# Mutating a nanobody against a Streptomyces putative peptidoglycan-binding protein

A tryptophan in a surface loop is the most distinctive residue of this site on the target, a putative peptidoglycan binding domain-containing protein from Streptomyces. The binder is a 122-residue nanobody. All structures and outcomes below come from computation, and none is measured in an assay.

Target sequence: MSATGGEVPPSAAPPAELAPSSLRRGDQGPQVAVLQNRLKEVWLYHGDTDGNFNDRVENAVRIYQSYKAIQGDPAGVYGPNTRRTLEAETTGQGRD

Starting nanobody: QVQLQESGGGLVQAGGSLRLSCTTSGFTIDDYILSWFRQAPGEEREFVGAIIVSIDLTYYADSVKGRFTISRDNAKNTFYLQMNSLKTEDTAVYYCAAKDRSLPGSARKQYWGQGTQVTVSS

Structure prediction before any mutation:
Amino acid sequence: MSATGGEVPPSAAPPAELAPSSLRRGDQGPQVAVLQNRLKEVWLYHGDTDGNFNDRVENAVRIYQSYKAIQGDPAGVYGPNTRRTLEAETTGQGRD
Amino acid sequence: QVQLQESGGGLVQAGGSLRLSCTTSGFTIDDYILSWFRQAPGEEREFVGAIIVSIDLTYYADSVKGRFTISRDNAKNTFYLQMNSLKTEDTAVYYCAAKDRSLPGSARKQYWGQGTQVTVSS
Repeated sequence: MSATGGEVPPSAAPPAELAPSSLRRGDQGPQVAVLQNRLKEVWLYHGDTDGNFNDRVENAVRIYQSYKAIQGDPAGVYGPNTRRTLEAETTGQGRD
Repeated sequence: QVQLQESGGGLVQAGGSLRLSCTTSGFTIDDYILSWFRQAPGEEREFVGAIIVSIDLTYYADSVKGRFTISRDNAKNTFYLQMNSLKTEDTAVYYCAAKDRSLPGSARKQYWGQGTQVTVSS
């Protein structure tokens, strides 16, 4: 009987209540690309899905926070309160 | 039910101006994002601009910023796209659209008009 792969679950999985890092202007990576797709789904971002948190992404986050009356995150910063609201209504796959 | 209808499209010379209208019915516009999109033949649909009526804020694609303006007339249930300094690359079918204020779950409805052709000649 073969053993299951064991190198991942115990060391890689801290408690699920750890929040993802906030995203802000200057950040890069796949999490920013997912954010860009979610913002397209709510019609607030229409630039490239390039994974760069630029001025356009910051403006879209700031507008979203105002439009949804989100409290607790700095303006233009995609924090846990903004993420919770945006993820509840989007898929992350983009417009379609 | 919910309906949107564009009008005002046509042929215009480059550098000219044109105003599109979108007449809405069947919903309270204060609860919506009202938007213009466009699509040239063989191209993907492209965002042009939007108004978030509840906070009276407009937002535009970079390609049209400074040239296009969105406004509204609530008494006529109409919102407008004023297009100035038109370029040949603005040639497209223009659609108006409305998206419900997004609530979690099934509140994410969107509605589209049928489109109006804008042709910009050089």

Numbering runs sequentially along each chain and follows no antibody scheme. In the starting model, the tryptophan, W43, is surrounded by the binder's I33, S35, A97, K99 and Q110, while the target's Y67 meets all three binding loops, CDR1 to CDR3. Each design is made from, and compared with, the best so far, called the incumbent.

## 1. K99→V

The binder's K99, in CDR3, lies against target W43. Valine gives predicted parity in affinity, and the starting design remains the incumbent. V99 still meets W43, now joined by binder W112, while binder I33 loses target Y67. The lysine probably offers little more than a hydrocarbon surface, which valine can also supply.

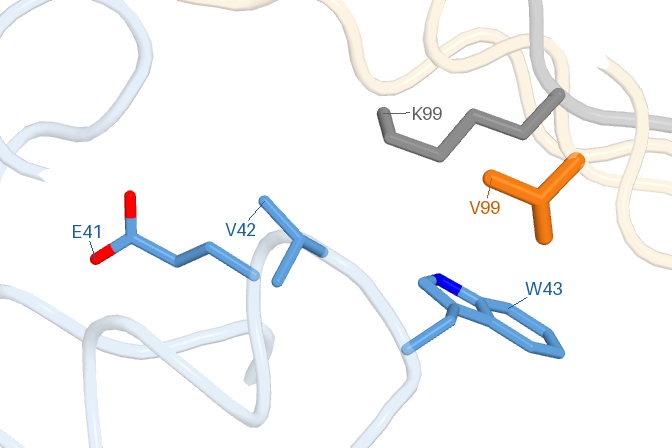
K99→V beside target E41, V42 and W43, with the old side chain gray, the new one orange and target residues blue. The close-ups each come from a single predicted structure, whose polar contacts are dashed; only those that persist from model to model count as bonds in the text.

## 2. L57→Y/K99→R

L57, in CDR2, rests on target I63, and K99 on target W43. The pair is a large upgrade to predicted binding and becomes the incumbent. Y57 keeps I63 and adds a hydrogen bond to target N59. R99 covers target V42 and W43 and forms a salt bridge with E89, although binder F37 loses target H46. Both replacements appear to preserve a nonpolar contact while reaching a polar partner.

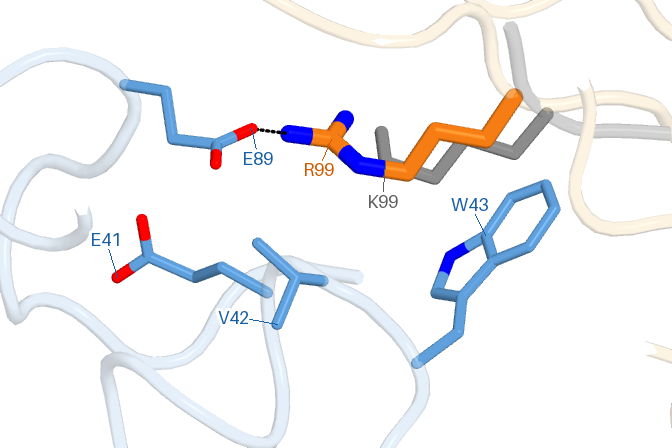
K99→R with target E41, V42, W43 and E89.

## 3. R99→S/S102→P

In CDR3, R99 spans target V42, W43 and E89, and the backbone of S102 hydrogen-bonds to target K68. Predicted affinity declines sharply. S99 retains only W43, and P102 merely grazes K68 and E89. Serine is probably too short, and proline may constrain the loop, but their effects cannot be separated.

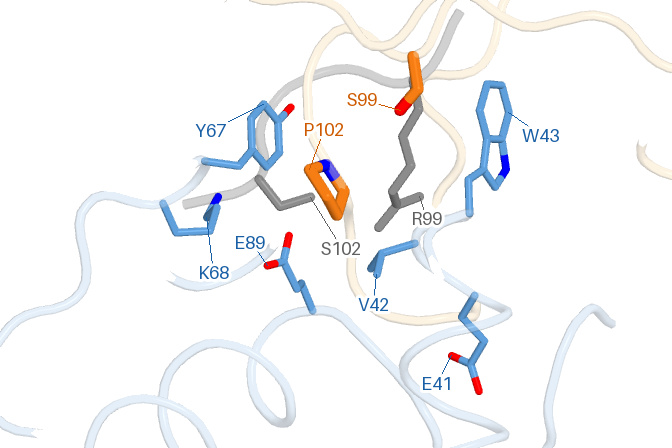
R99→S/S102→P with target E41, V42, W43, Y67, K68 and E89.

## 4. I33→V/I52→L

I33, in CDR1, contacts target W43 and Y67, and I52, in CDR2, also meets Y67. The modelled interface becomes much weaker, with no reliable placement of the nanobody. Both mutations are conservative, which suggests that the fit around these aromatic rings depends on the exact shape of at least one isoleucine.

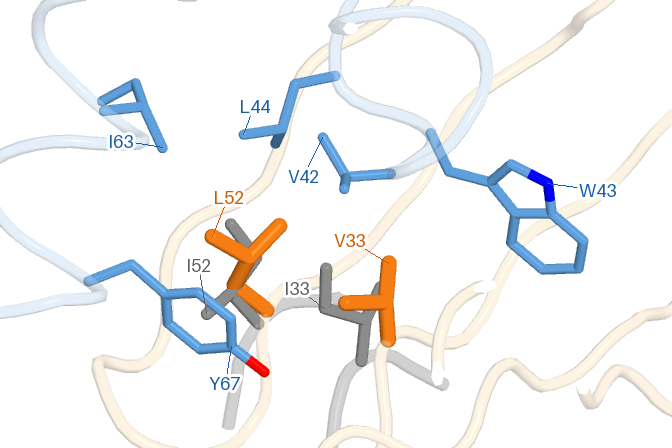
I33→V/I52→L with target V42, W43, L44, I63 and Y67.

## 5. Y57→L

The binder's Y57 hydrogen-bonds to target N59 and leans on I63. With leucine restored, the predicted binding outlook is negative. L57 keeps I63 but cannot make the hydrogen bond, the likely source of tyrosine's advantage. The loss is smaller than the gain in design 2, implying that R99 also contributes.

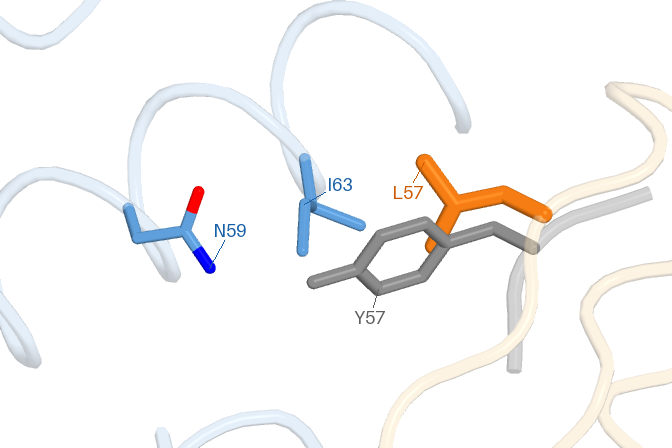
Y57→L with target N59 and I63.

## 6. Y57→L/R101→M

Y57 engages target N59 and I63. R101, in CDR3, lies on target Y67 and hydrogen-bonds to its backbone, close to the like charge of K68. The prediction classes this mutant as affinity-reducing. The N59 bond disappears again, while M101 stays on Y67 and bonds through its backbone to Y67 and K68. Removing the charge apparently does not compensate for losing the tyrosine.

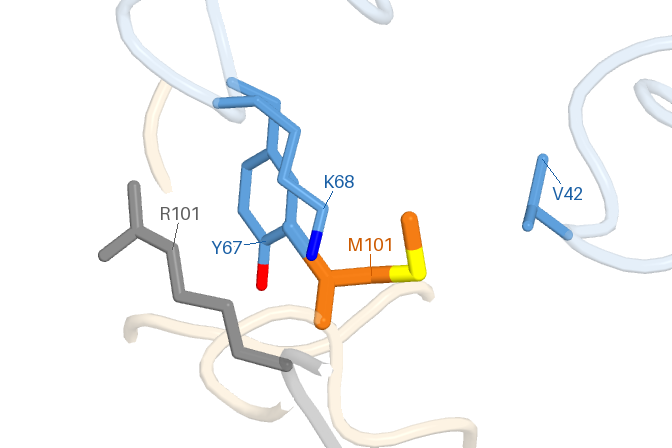
R101→M with target V42, Y67 and K68.

## 7. Y57→T/R99→G

Y57 reaches target N59 and I63, and R99 reaches target V42, W43 and E89. The result is a large loss of predicted affinity, and no dependable complex emerges. Plausibly, threonine is too short to replace the ring, while glycine gives up the side chain altogether and loosens CDR3.

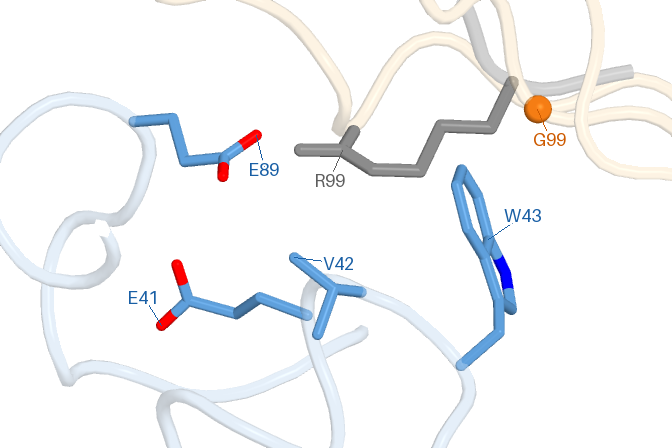
R99→G with target E41, V42, W43 and E89.

## 8. Y59→Q/A107→S

Y59, in CDR2, touches target W43 and L44 and hydrogen-bonds to the W43 backbone. A107, in CDR3, has no persistent partner on the target. The pair upgrades predicted binding and is carried forward. Q59 hydrogen-bonds to target H46, binder I55 gains target S66, and binder S102 loses its bond to target K68. S107 makes no lasting contact, so glutamine is the likelier contributor, though neither mutation is tested alone.

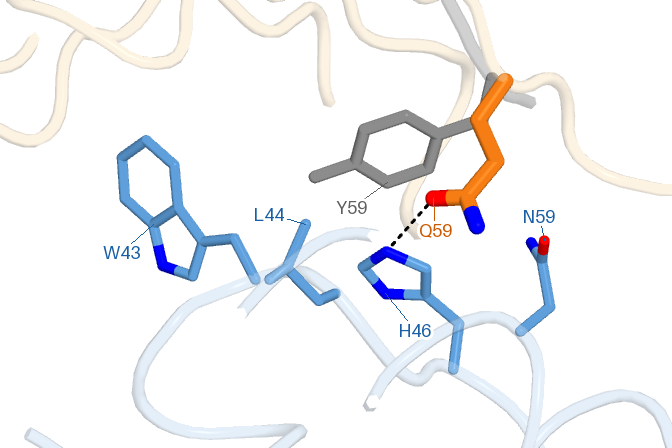
Y59→Q with target W43, L44, H46 and N59.

## 9. Q59→V/R99→M

Q59 bonds to target H46, and R99 pairs with target E89 while covering V42 and W43. Computed affinity falls steeply, leaving the binding geometry uncertain. Both replacements are nonpolar, so the probable cost is the hydrogen bond, the salt bridge or both.

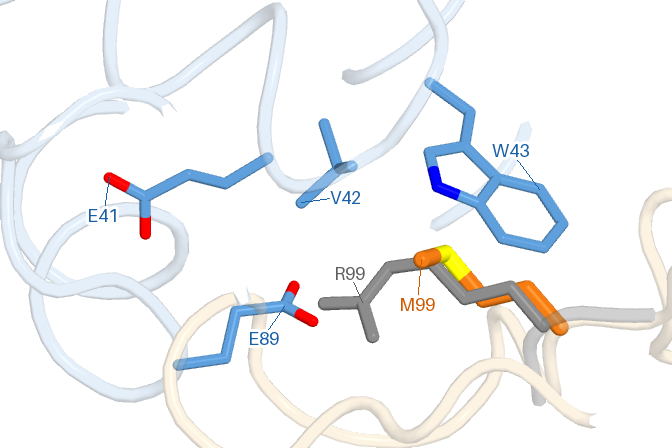
R99→M, laid onto the earlier design's pose, with target E41, V42, W43 and E89.

## 10. K109→F

K109, in CDR3, only brushes target A88 and E89. With phenylalanine, the interface is expected to be far weaker, and the nanobody has no trustworthy placement. Such light contacts do not explain so large an effect, although a positive charge near E89 or an influence on loop shape may matter.

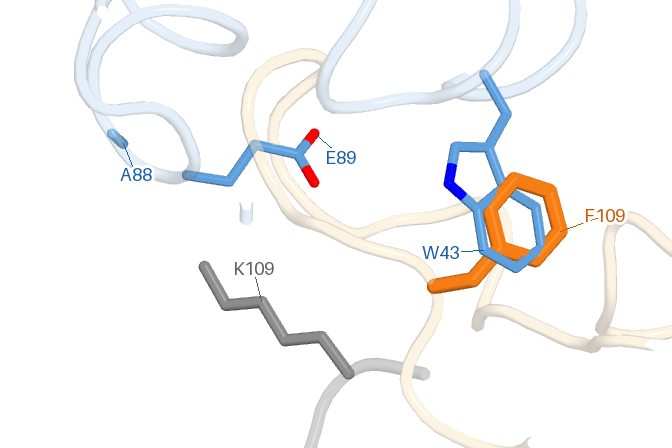
K109→F, laid onto the earlier design's pose, with target W43, A88 and E89.

## 11. R101→E

The binder's R101 rests on target Y67, bonds to that residue's backbone, and uses its own backbone to bond to target K68. The predicted outlook for charge reversal is strongly negative. The nanobody adopts a different pose, in which E101 forms a salt bridge with target R62. An acid seems poorly suited to the original site, despite the nearby lysine.

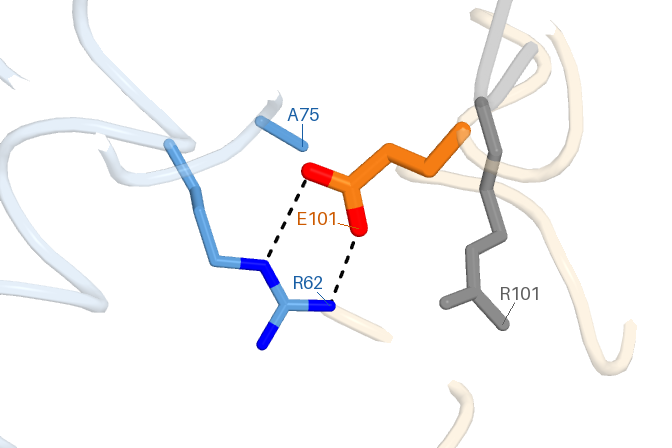
R101→E with target R62 and A75, the old binder laid onto the new pose.

## 12. R99→K/K109→M

R99 contacts target V42, W43 and E89, while K109 skims target A88 and E89. The mutant is predicted to be strongly affinity-reducing. The pose changes, with M109 against W43 and K99 scarcely reaching it. Altering both basic residues near E89 may remove an anchor that orients CDR3.

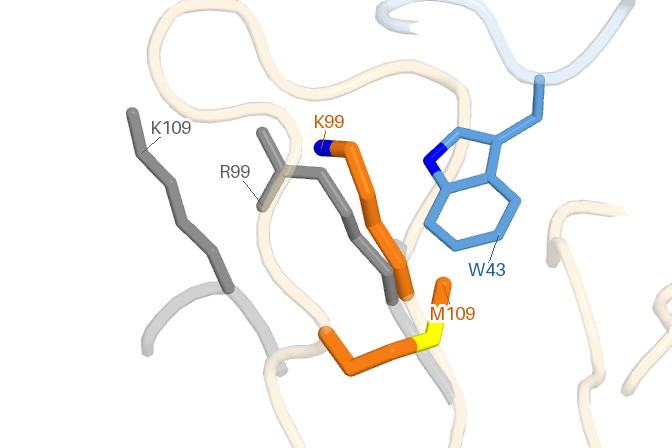
R99→K/K109→M with target W43, the old binder laid onto the new pose.

## 13. I55→M/K109→N

I55, in CDR2, sits against target S66 and Y67, and K109 lightly touches target A88 and E89. Predicted affinity shows a large loss. Yet M55 keeps both partners and adds target I63, and binder G105 gains a backbone hydrogen bond with E89, while N109 has no stable contact. These contacts do not account for the result. Losing K109 is a plausible cause, given design 10, but methionine may share the cost.

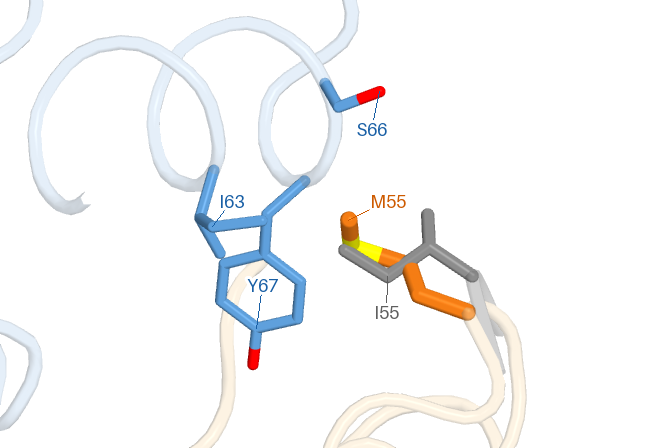
I55→M with target I63, S66 and Y67.

## 14. A98→E

A98, in CDR3, makes only marginal contact with target W43. The mutation is roughly neutral for predicted binding and is not retained. E98 is equally peripheral, which may explain why its charge is tolerated, although binder R101 loses its hydrogen bonds to target Y67 and K68.

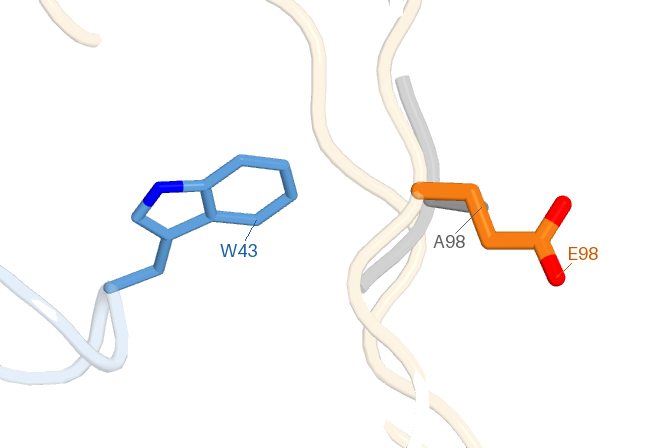
A98→E with target W43.

## 15. Y57→L/R99→K

Y57 meets target N59 and I63, and R99 meets target V42, W43 and E89. With both starting residues restored, modelled affinity declines greatly. L57 keeps only I63, and K99 covers V42 and W43 but bonds to the backbone of target E41 instead of pairing with E89. Binder I55 and Q59 also lose their contacts, suggesting that CDR2 loosens more widely.

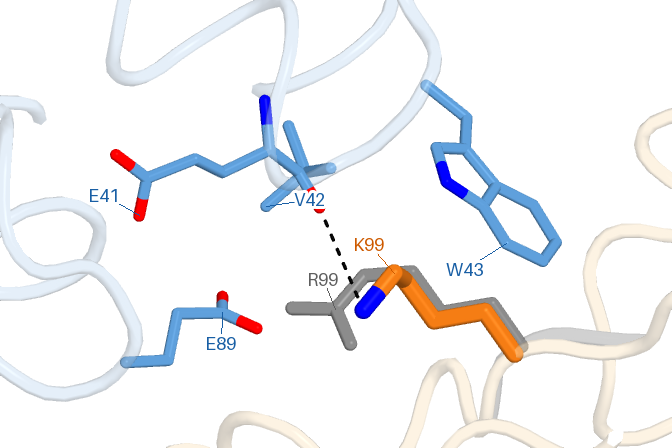
R99→K with target E41, V42, W43 and E89.

## 16. D31→Y/R99→K

D31, in CDR1, grazes target Y67, and R99 bridges to target E89 across V42 and W43. The predicted interface becomes weaker. Y31 still only grazes Y67, while K99 again trades the salt bridge for the backbone of target E41. Positive charge alone seems insufficient here, perhaps because lysine lacks arginine's reach.

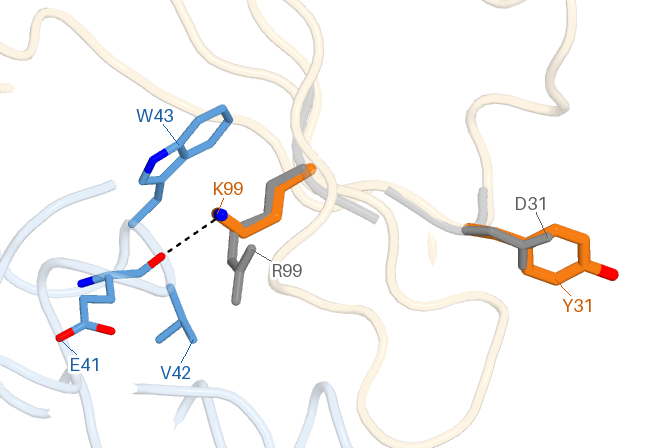
D31→Y/R99→K with target E41, V42 and W43, the old binder laid onto the new pose.

## 17. Y57→E/A97→I

Y57 contacts target N59 and I63, and A97, in CDR3, sits against target W43. The computed outlook is strongly negative, with no credible arrangement of the complex. Glutamate may be a poor partner for I63, isoleucine may crowd the tryptophan, or both.

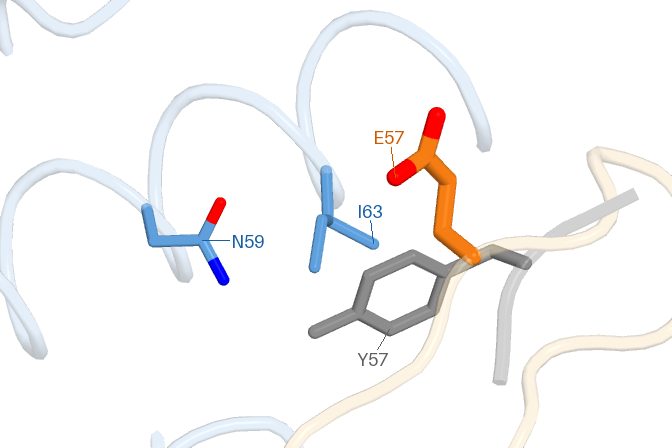
Y57→E with target N59 and I63.

## 18. A98→L

The binder's A98 lies at the fringe of target W43. Leucine is predicted to be affinity-enhancing, and this design becomes the incumbent. L98 itself hardly meets W43, while binder R101 settles against target K68, despite their like charges, and loses its bond to the backbone of target Y67. The contacts offer no clear explanation, though leucine may help to shape CDR3.

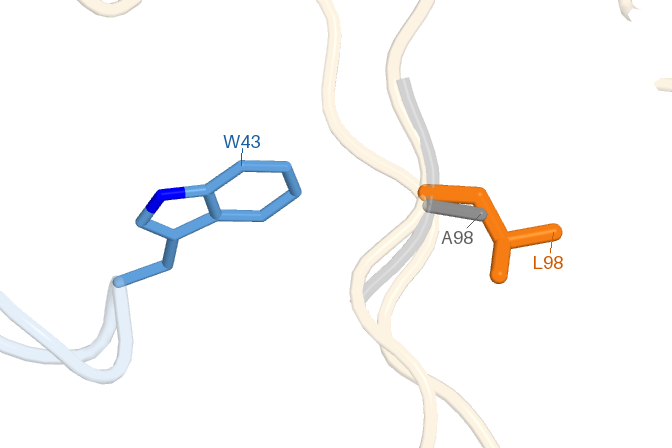
A98→L with target W43.

## The resulting nanobody

Design 18 is the best overall. It carries L57→Y/Y59→Q/A98→L/K99→R/A107→S, has a confidently modelled interface, and is predicted to bind far better than the starting nanobody.

Final sequence: QVQLQESGGGLVQAGGSLRLSCTTSGFTIDDYILSWFRQAPGEEREFVGAIIVSIDYTQYADSVKGRFTISRDNAKNTFYLQMNSLKTEDTAVYYCALRDRSLPGSSRKQYWGQGTQVTVSS

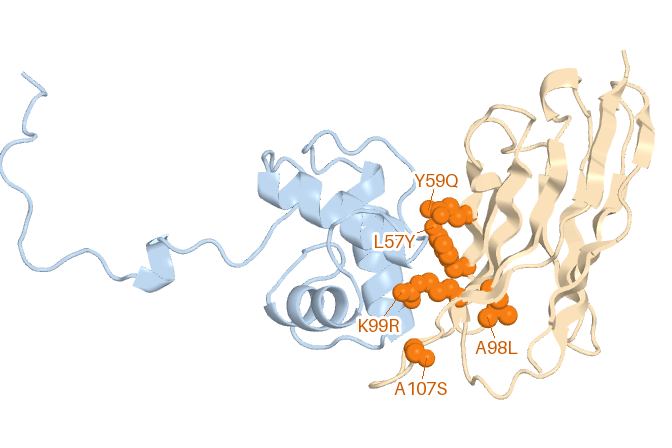
The whole final complex, with the target pale blue, the binder pale orange and side chains that differ from the start as orange spheres.

## What the predictions favor

The predictions favor a close, largely nonpolar fit around two aromatic residues of the target. W43 is enclosed by binder I33, S35, F37, A97, R99, Q110 and W112, and Y67 by binder D31, I33, I52, I55 and R101.

Around this core, they favor side chains long enough to reach polar partners. Arginine at binder position 99 covers target V42 and W43 while pairing with E89, and tyrosine at 57 covers target I63 while bonding to N59. Glutamine at 59 reaches target H46, although its benefit is seen only together with S107. Leucine is preferred at 98, probably for indirect reasons. Lysine is worth keeping at 109, where it bonds to the backbone of target E89 in the final model.

The clearest changes to avoid in the binder are leucine at 57, glutamate at 101 and phenylalanine at 109, each unfavorable alone. Paired mutations also argue against replacing R99, even with lysine, and less directly against reshaping I33, I52, I55 or A97.